Reading a nanobody interface, swap by swap

The target is a lasso peptide biosynthesis PqqD family chaperone from Nocardiopsis alba: MEFIDDTSIISTETEDGIVLLDQRKGVYWHLNGTAAEILRSLREDGDRDVAVAEIRDRYGIDESRARNDVEDLIRSLESVGVLRR

The starting binder is a nanobody (VHH) of 117 residues: QVQLQESGGGLVQAGGSLRLSCAASGSPVIDLIVGWYRQAPGKQRELVAVILLQITGYADSVKGRFTISRDNAKNTVYLQMDSLRPEDTAVYYCNARDPDDSDDTYWGQGTQVTVSS

In silico complex, binder last:
């Protein structure tokens, strides 16, 4: 799993989460709540299983729900061209 | 099959607000990339806002003025439009597509938004 080069996607922390600017498309993406926390974990470690464990522990939810949330975010980011592979 | 029905368009004075609704059937909106596009006379259709799971995206031209949101219980996506300007005048279209099958997209029939100066 690999983030697209930062010359195309600019990431900024905000008070409500994370904003990703896609400079090629002229669109920005706003991640808040759990999505922002998942993105932070993926950027630090690049491992979906680590992200699942961190989200499960942080929010006190079961592993299957945490895994669904992580997988859904990864799929979303791939769909919009932020992640490759 | 996914079907989309827009509502909420109309005539509004500059600086005013409108909320557009896109009611979906045939698939839960949580499973789809749902977006709002607009087309002004003589111009190409352009992306305005899009929502997928907890990710929202906006064109620079509407940044800070429009908010896209989703109500899963009503299977409906909304576009809250604040601080409207005459240049926001367009037909607004709801669009949905499957994130795993980008060639299958669904469009609503559009709702007219007219912002008078």

The site has two parts: a strand running from G26 to L31 of the target, and a helical surface that includes A35, L73, S76, L77, S79 and V80. The starting nanobody meets it mostly through CDR2. Binder T56 and Y58 form backbone hydrogen bonds with target H30 and Y28, as neighbouring strands of a sheet do, while binder I55 rests against target W29, L73, S76 and L77.

All structures and binding outcomes here are computed, and none is measured in a lab. Each variant is built on the best design so far, called the reference, and compared with it. Swaps are always in the binder, and numbering runs sequentially along each chain, with no antibody scheme.

1. Against the starting design, the L53→G variant is predicted to lose on affinity. The CDR2 leucine lies against target D72 and S76, and with glycine in its place the binder has no reliable pose. Lost packing or a looser loop could be responsible in this background.

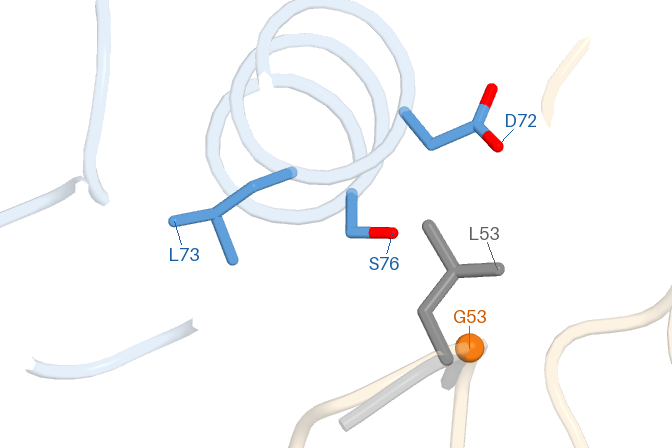
L53→G beside target D72, L73 and S76, with the old side chain in gray, the new one in orange and target residues in blue. Each close-up shows one of several predicted models, with close polar atoms joined by dashes; a bond that most other predictions lack is treated as absent in the text.

2. With L52→V/A59→V, the binder's predicted affinity rises sharply. Leucine 52 sits against target S76, whereas the shorter valine only grazes S76, S79 and V80. Position 59 brushes target G26 both before and after, and binder I55 loses its packing on target L73 and L77. These contacts do not explain the gain, though a smaller residue at 52 may let the loop settle more comfortably against the helix. Neither swap can take the credit alone, and both enter the reference.

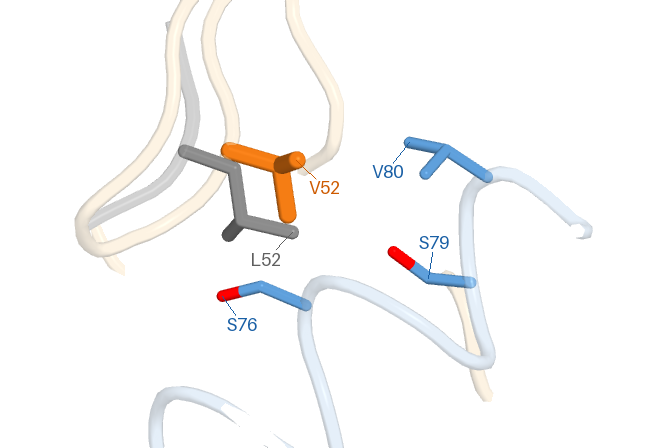
L52→V with target S76, S79 and V80.

3. The computed affinity of V52→I/I55→V trails that of the reference by a wide margin. Isoleucine 52 presses on target S76 and adds a backbone hydrogen bond to it. At 55, valine keeps contact with target W29 and S76 but no longer reaches L31 and V80. The pair may be putting bulk where there is little room while removing it from a hydrophobic patch that needs covering.

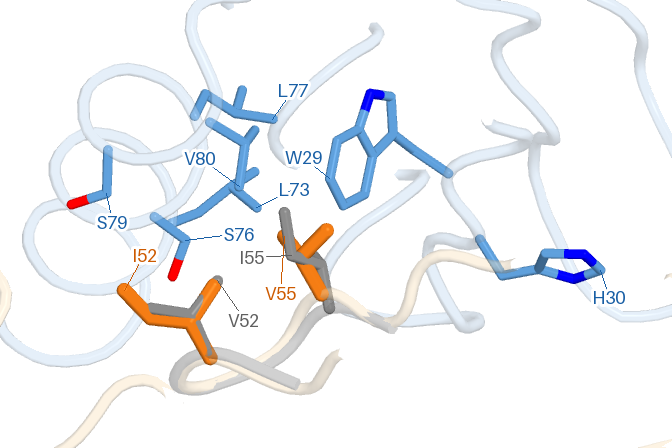
I55→V/V52→I among target W29, H30, L73, S76, L77, S79 and V80.

4. Once L53→G/Y58→E is introduced, the modelled interaction strengthens. Glutamate 58 keeps the tyrosine's backbone pairing with target Y28 and its packing on H30, and adds a hydrogen bond to H30. A carboxylate is a natural partner for a histidine ring. Glycine 53 gives up target D72 and only skims S76. Since that same swap hurts in the starting design, either the glutamate outweighs its cost or the earlier swaps have changed what 53 needs. Both are carried forward.

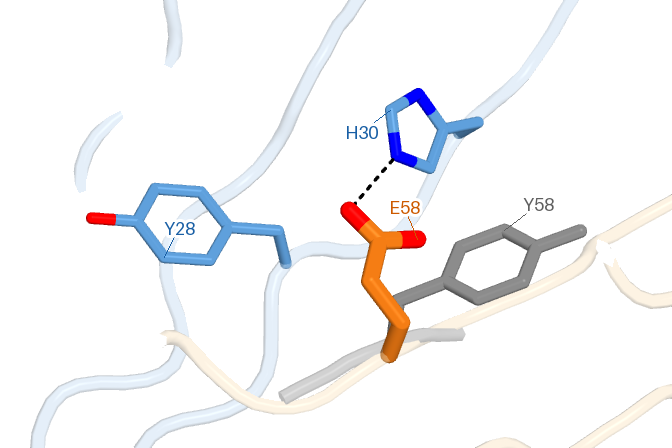
Y58→E next to target Y28 and H30.

5. Against the reference, the G53→E/G57→Y variant is predicted to lose heavily on affinity. Glycine 53 lightly touches target S76, and glycine 57 lies along target V27, Y28 and W29. With both replaced, no dependable pose emerges. A tyrosine may not fit between the paired strands, and a glutamate near target D72 could be repelled, but the two effects cannot be separated.

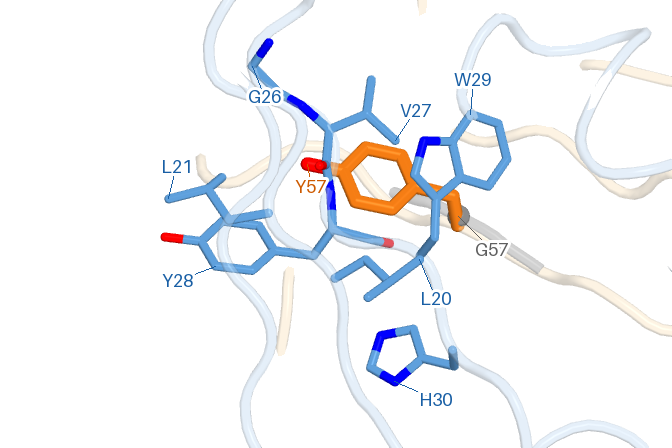
G57→Y, laid onto the earlier design's pose, with target L20, L21 and G26 through H30.

6. The single swap I55→Y sends predicted affinity steeply down. Isoleucine nestles against target L31 and S76, where strand meets helix, while the tyrosine variant cannot be placed with confidence. The likely reading is that this spot suits a compact aliphatic side chain and cannot accommodate a long ring tipped with a hydroxyl.

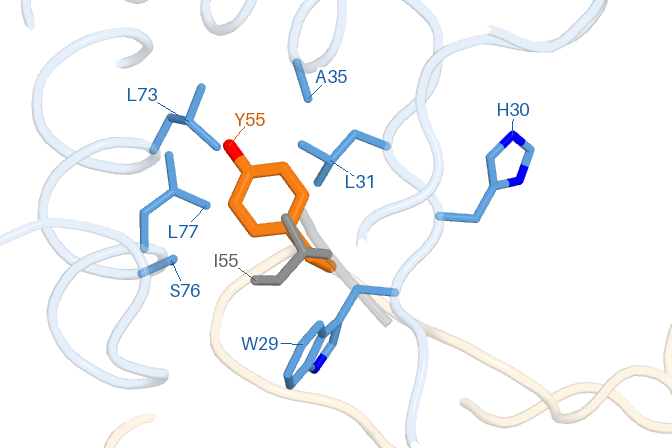
I55→Y among target W29, H30, L31, A35, L73, S76 and L77.

7. The expected affinity of G57→P falls far short of the reference's. Glycine 57 runs close to target V27, Y28 and W29, between the two binder residues that pair with the target strand. With proline, the pose becomes uncertain. Its ring adds bulk and restricts the backbone, either of which could disturb that pairing.

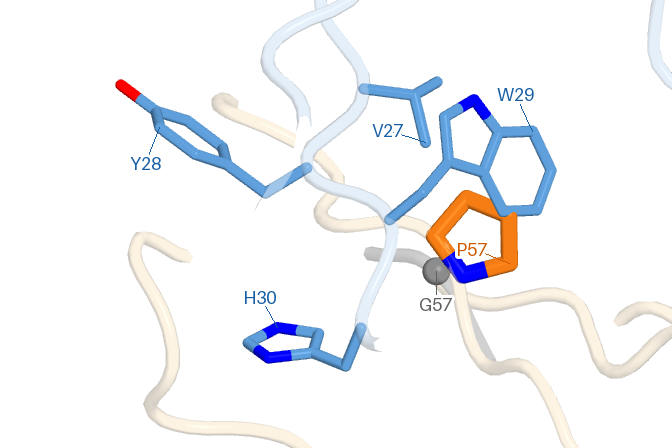
G57→P, laid onto the earlier design's pose, beside target V27, Y28, W29 and H30.

8. Once T56→L/E58→Y is introduced, the predicted interaction weakens. The backbone bonds to target H30 and Y28 survive, and the restored tyrosine still leans on H30. What disappears is the glutamate's hydrogen bond to that histidine. This supports a role for E58, although leucine 56 may share the blame.

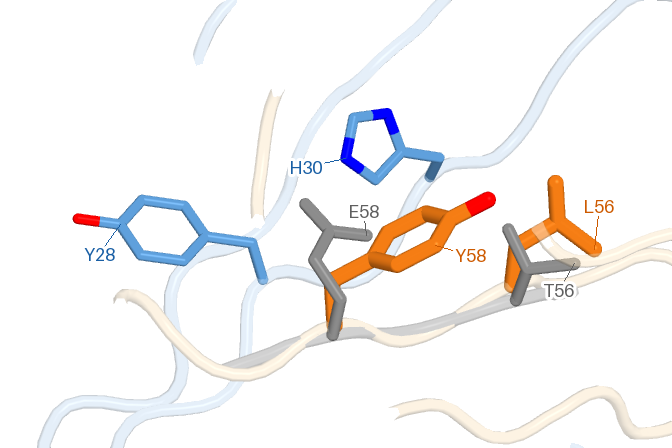
E58→Y/T56→L with target Y28 and H30.

9. The V52→M/T56→I variant loses badly to the reference on computed affinity. Yet it gains contacts: methionine reaches target S79 as well as S76, isoleucine adds packing on target H30 while keeping the backbone bond, and binder D60 pairs its backbone with target G26. None of this explains the loss. It is, however, the second time a residue larger than valine at 52 accompanies a steep drop, which hints at crowding against the helix.

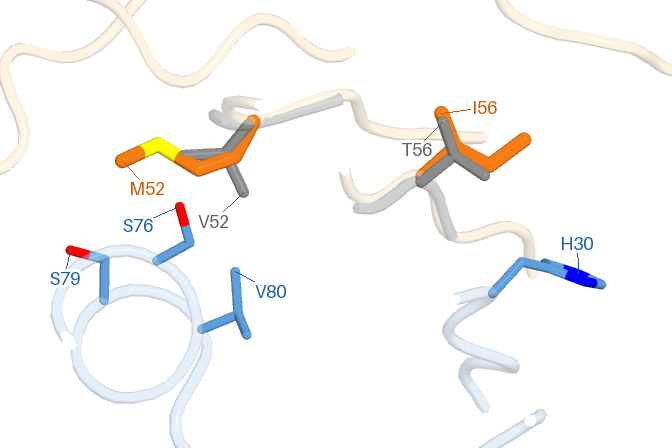
V52→M/T56→I with target H30, S76, S79 and V80.

10. With P99→Q in CDR3, predicted affinity holds about steady. Proline grazes target S79, and glutamine extends that light touch to R75 and S76. Binder D100 gains a salt bridge with target R75, and binder I55 shifts from target L31 to L73 and L77. An exposed salt bridge competes with water, which may be why it brings no clear benefit. The reference keeps its proline.

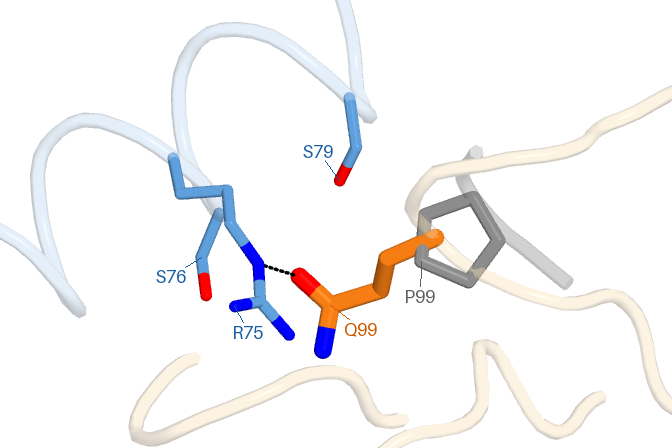
P99→Q near target R75, S76 and S79.

11. The modelled affinity of I33→N/T56→F roughly equals that of the reference. In CDR1, asparagine turns a faint contact with target S79 into a hydrogen bond. Phenylalanine keeps the backbone bond to target H30 and also packs on it. Binder V52 gains a backbone hydrogen bond to target S76 and packing on V80, and binder Q54 reaches target L73. The extra contacts yield no net gain, so neither swap is kept.

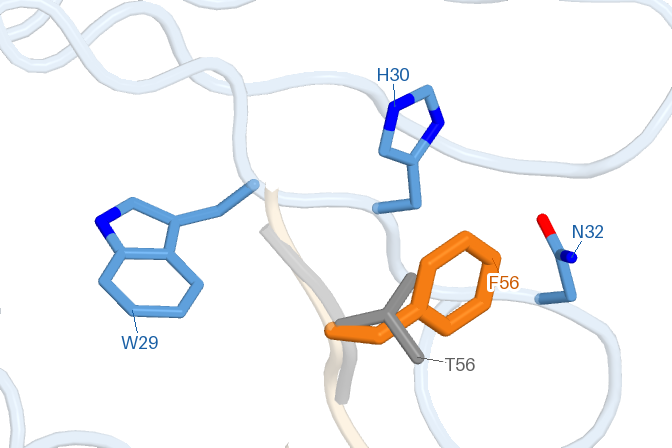
T56→F beside target W29, H30 and N32.

12. Once R97→P is introduced, the computed interaction weakens. The CDR3 arginine only brushes target S79, and proline has no lasting contact with the target. Binder I55 again trades target L31 for L73 and L77, a shift that also occurs in the harmless P99→Q variant. So small a lost contact suggests an indirect cause, perhaps proline reshaping the base of CDR3.

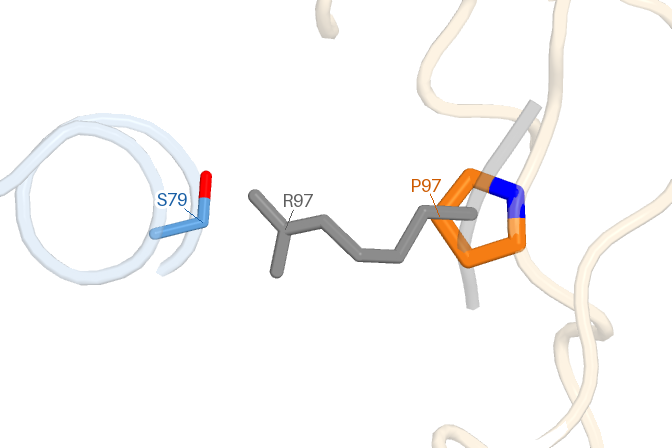
R97→P with target S79.

13. Against the reference, the I55→Q/E58→L variant is predicted to lose a great deal of affinity. No trustworthy pose remains. The pair puts a polar amide where isoleucine packs on target L31 and S76, and a hydrocarbon where glutamate hydrogen-bonds to target H30. Each looks like a chemical mismatch, and either could account for the result.

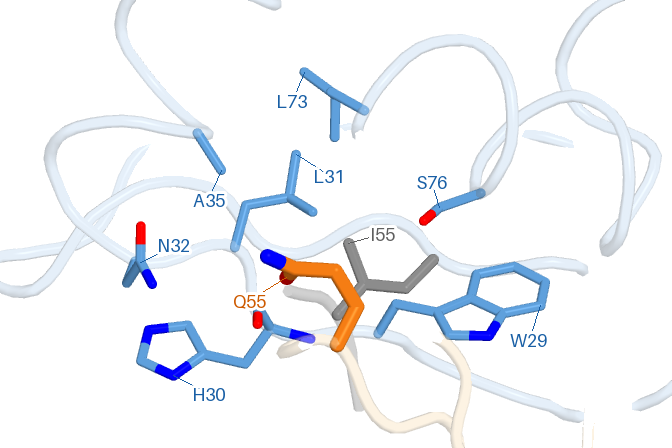
I55→Q among target W29, H30, L31, N32, A35, L73 and S76.

14. With V50→D/G57→A, the binder's expected affinity falls. Aspartate 50 lies on target W29 as valine does, alanine 57 turns glycine's light touch into packing on that same ring, and binder V52 joins them. The contact persists, but its chemistry changes: a charge pressed against tryptophan is probably costly to shield from water. Even a methyl group at 57 may also crowd the strand.

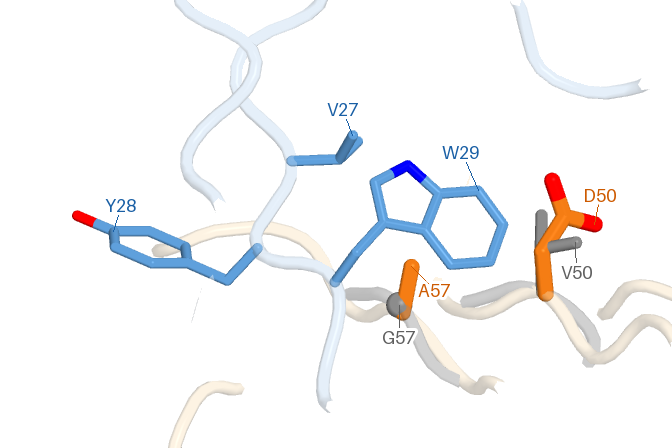
G57→A/V50→D beside target V27, Y28 and W29.

15. The predicted affinity of T56→V is about level with the reference's. Valine has nearly the shape of threonine, with a methyl in place of the hydroxyl. It preserves the backbone bond to target H30 and adds some packing there. Position 56 seems to work mainly through its backbone, and the reference stays as it is.

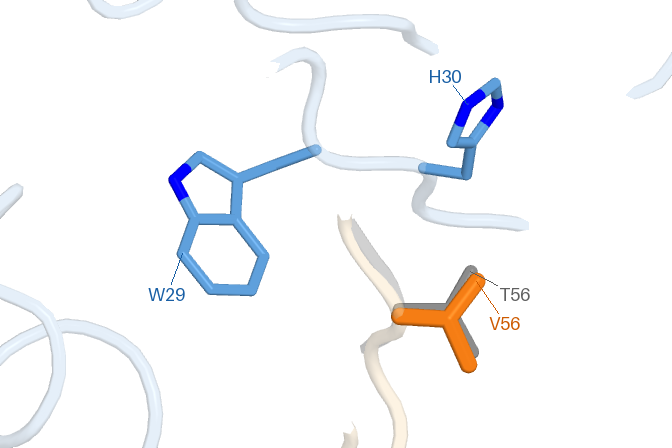
T56→V with target W29 and H30.

16. Once Q54→R/I55→L is introduced, the modelled interaction is essentially unaltered. Arginine rests on target A35 just as glutamine does. Leucine retains target L31 and S76 and also meets W29 and L77. An aliphatic residue of isoleucine's size appears to do the same job at 55, at least in this pairing. Neither swap is carried forward.

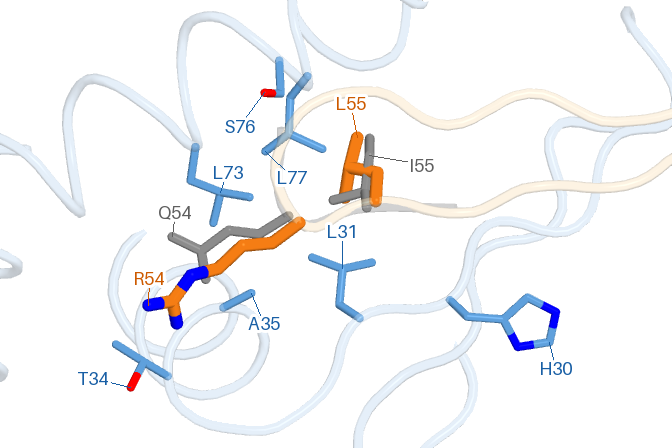
I55→L/Q54→R among target H30, L31, T34, A35, L73, S76 and L77.

17. Against the reference, the V52→A variant roughly ties on predicted affinity. Alanine exchanges valine's packing on target S76 for a backbone hydrogen bond to it, and binder Q54 picks up target L73. Shrinking this side chain costs nothing evident, which fits the idea that 52 mainly needs to leave room for the helix. Valine stays.

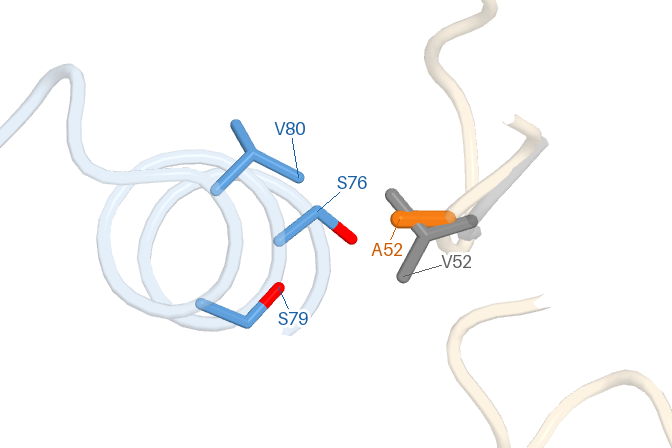
V52→A facing target S76, S79 and V80.

18. With I33→V, the binder's computed affinity rises. Both residues only graze target S79, but in the variant binder R97 forms a hydrogen bond to the backbone of S79. Trimming one carbon from CDR1 may give the CDR3 arginine room to reach the helix. This variant becomes the reference.

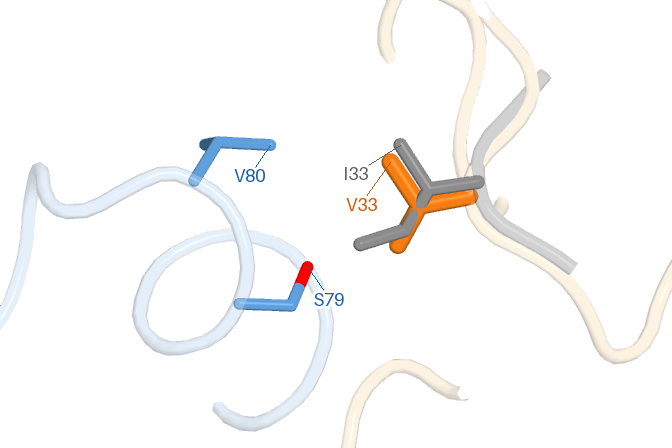
I33→V near target S79 and V80.

The best design overall carries I33→V/L52→V/L53→G/Y58→E/A59→V. It has a confidently modelled interface and is predicted to bind far better than the start.

Its sequence is: QVQLQESGGGLVQAGGSLRLSCAASGSPVIDLVVGWYRQAPGKQRELVAVIVGQITGEVDSVKGRFTISRDNAKNTVYLQMDSLRPEDTAVYYCNARDPDDSDDTYWGQGTQVTVSS

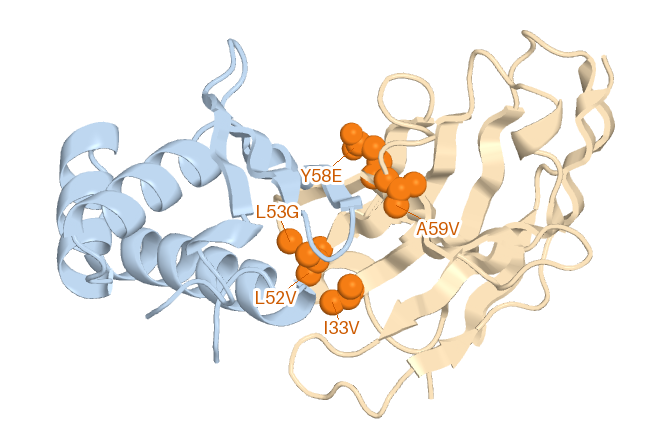
The whole final complex, with the target in pale blue, the binder in pale orange and side chains that differ from the start as orange spheres.

What the predictions favor for this target is a CDR2 that pairs with its strand and fits closely against its helix. Binder positions 56 and 58 supply the backbone bonds to target H30 and Y28. Threonine or valine serves at 56, and glutamate is the preferred residue at 58, probably for its hydrogen bond to H30. Between them, 57 is best left as glycine, since every variant replacing it fares worse.

Position 55 calls for a medium-sized aliphatic residue, isoleucine or leucine, against target W29, L31 and S76. Position 52 does best small, as valine or alanine, and 50 is safest as a hydrophobic partner for W29. Glycine at 53 succeeds only in the company of other swaps. Around this core, binder Q54 covers target A35, binder D60 and K63 flank target Y28, and binder P99 makes a backbone hydrogen bond to target R85. Valine at 33 is favored, apparently because it helps R97 reach target S79.

The predictions argue against proline at 57 or 97 and tyrosine at 55. On the weaker evidence of paired swaps, they also discourage bulk at 52, a shorter or polar residue at 55, and a charge at 50. Extra contacts alone are a poor guide, as several variants add them without any predicted gain in binding.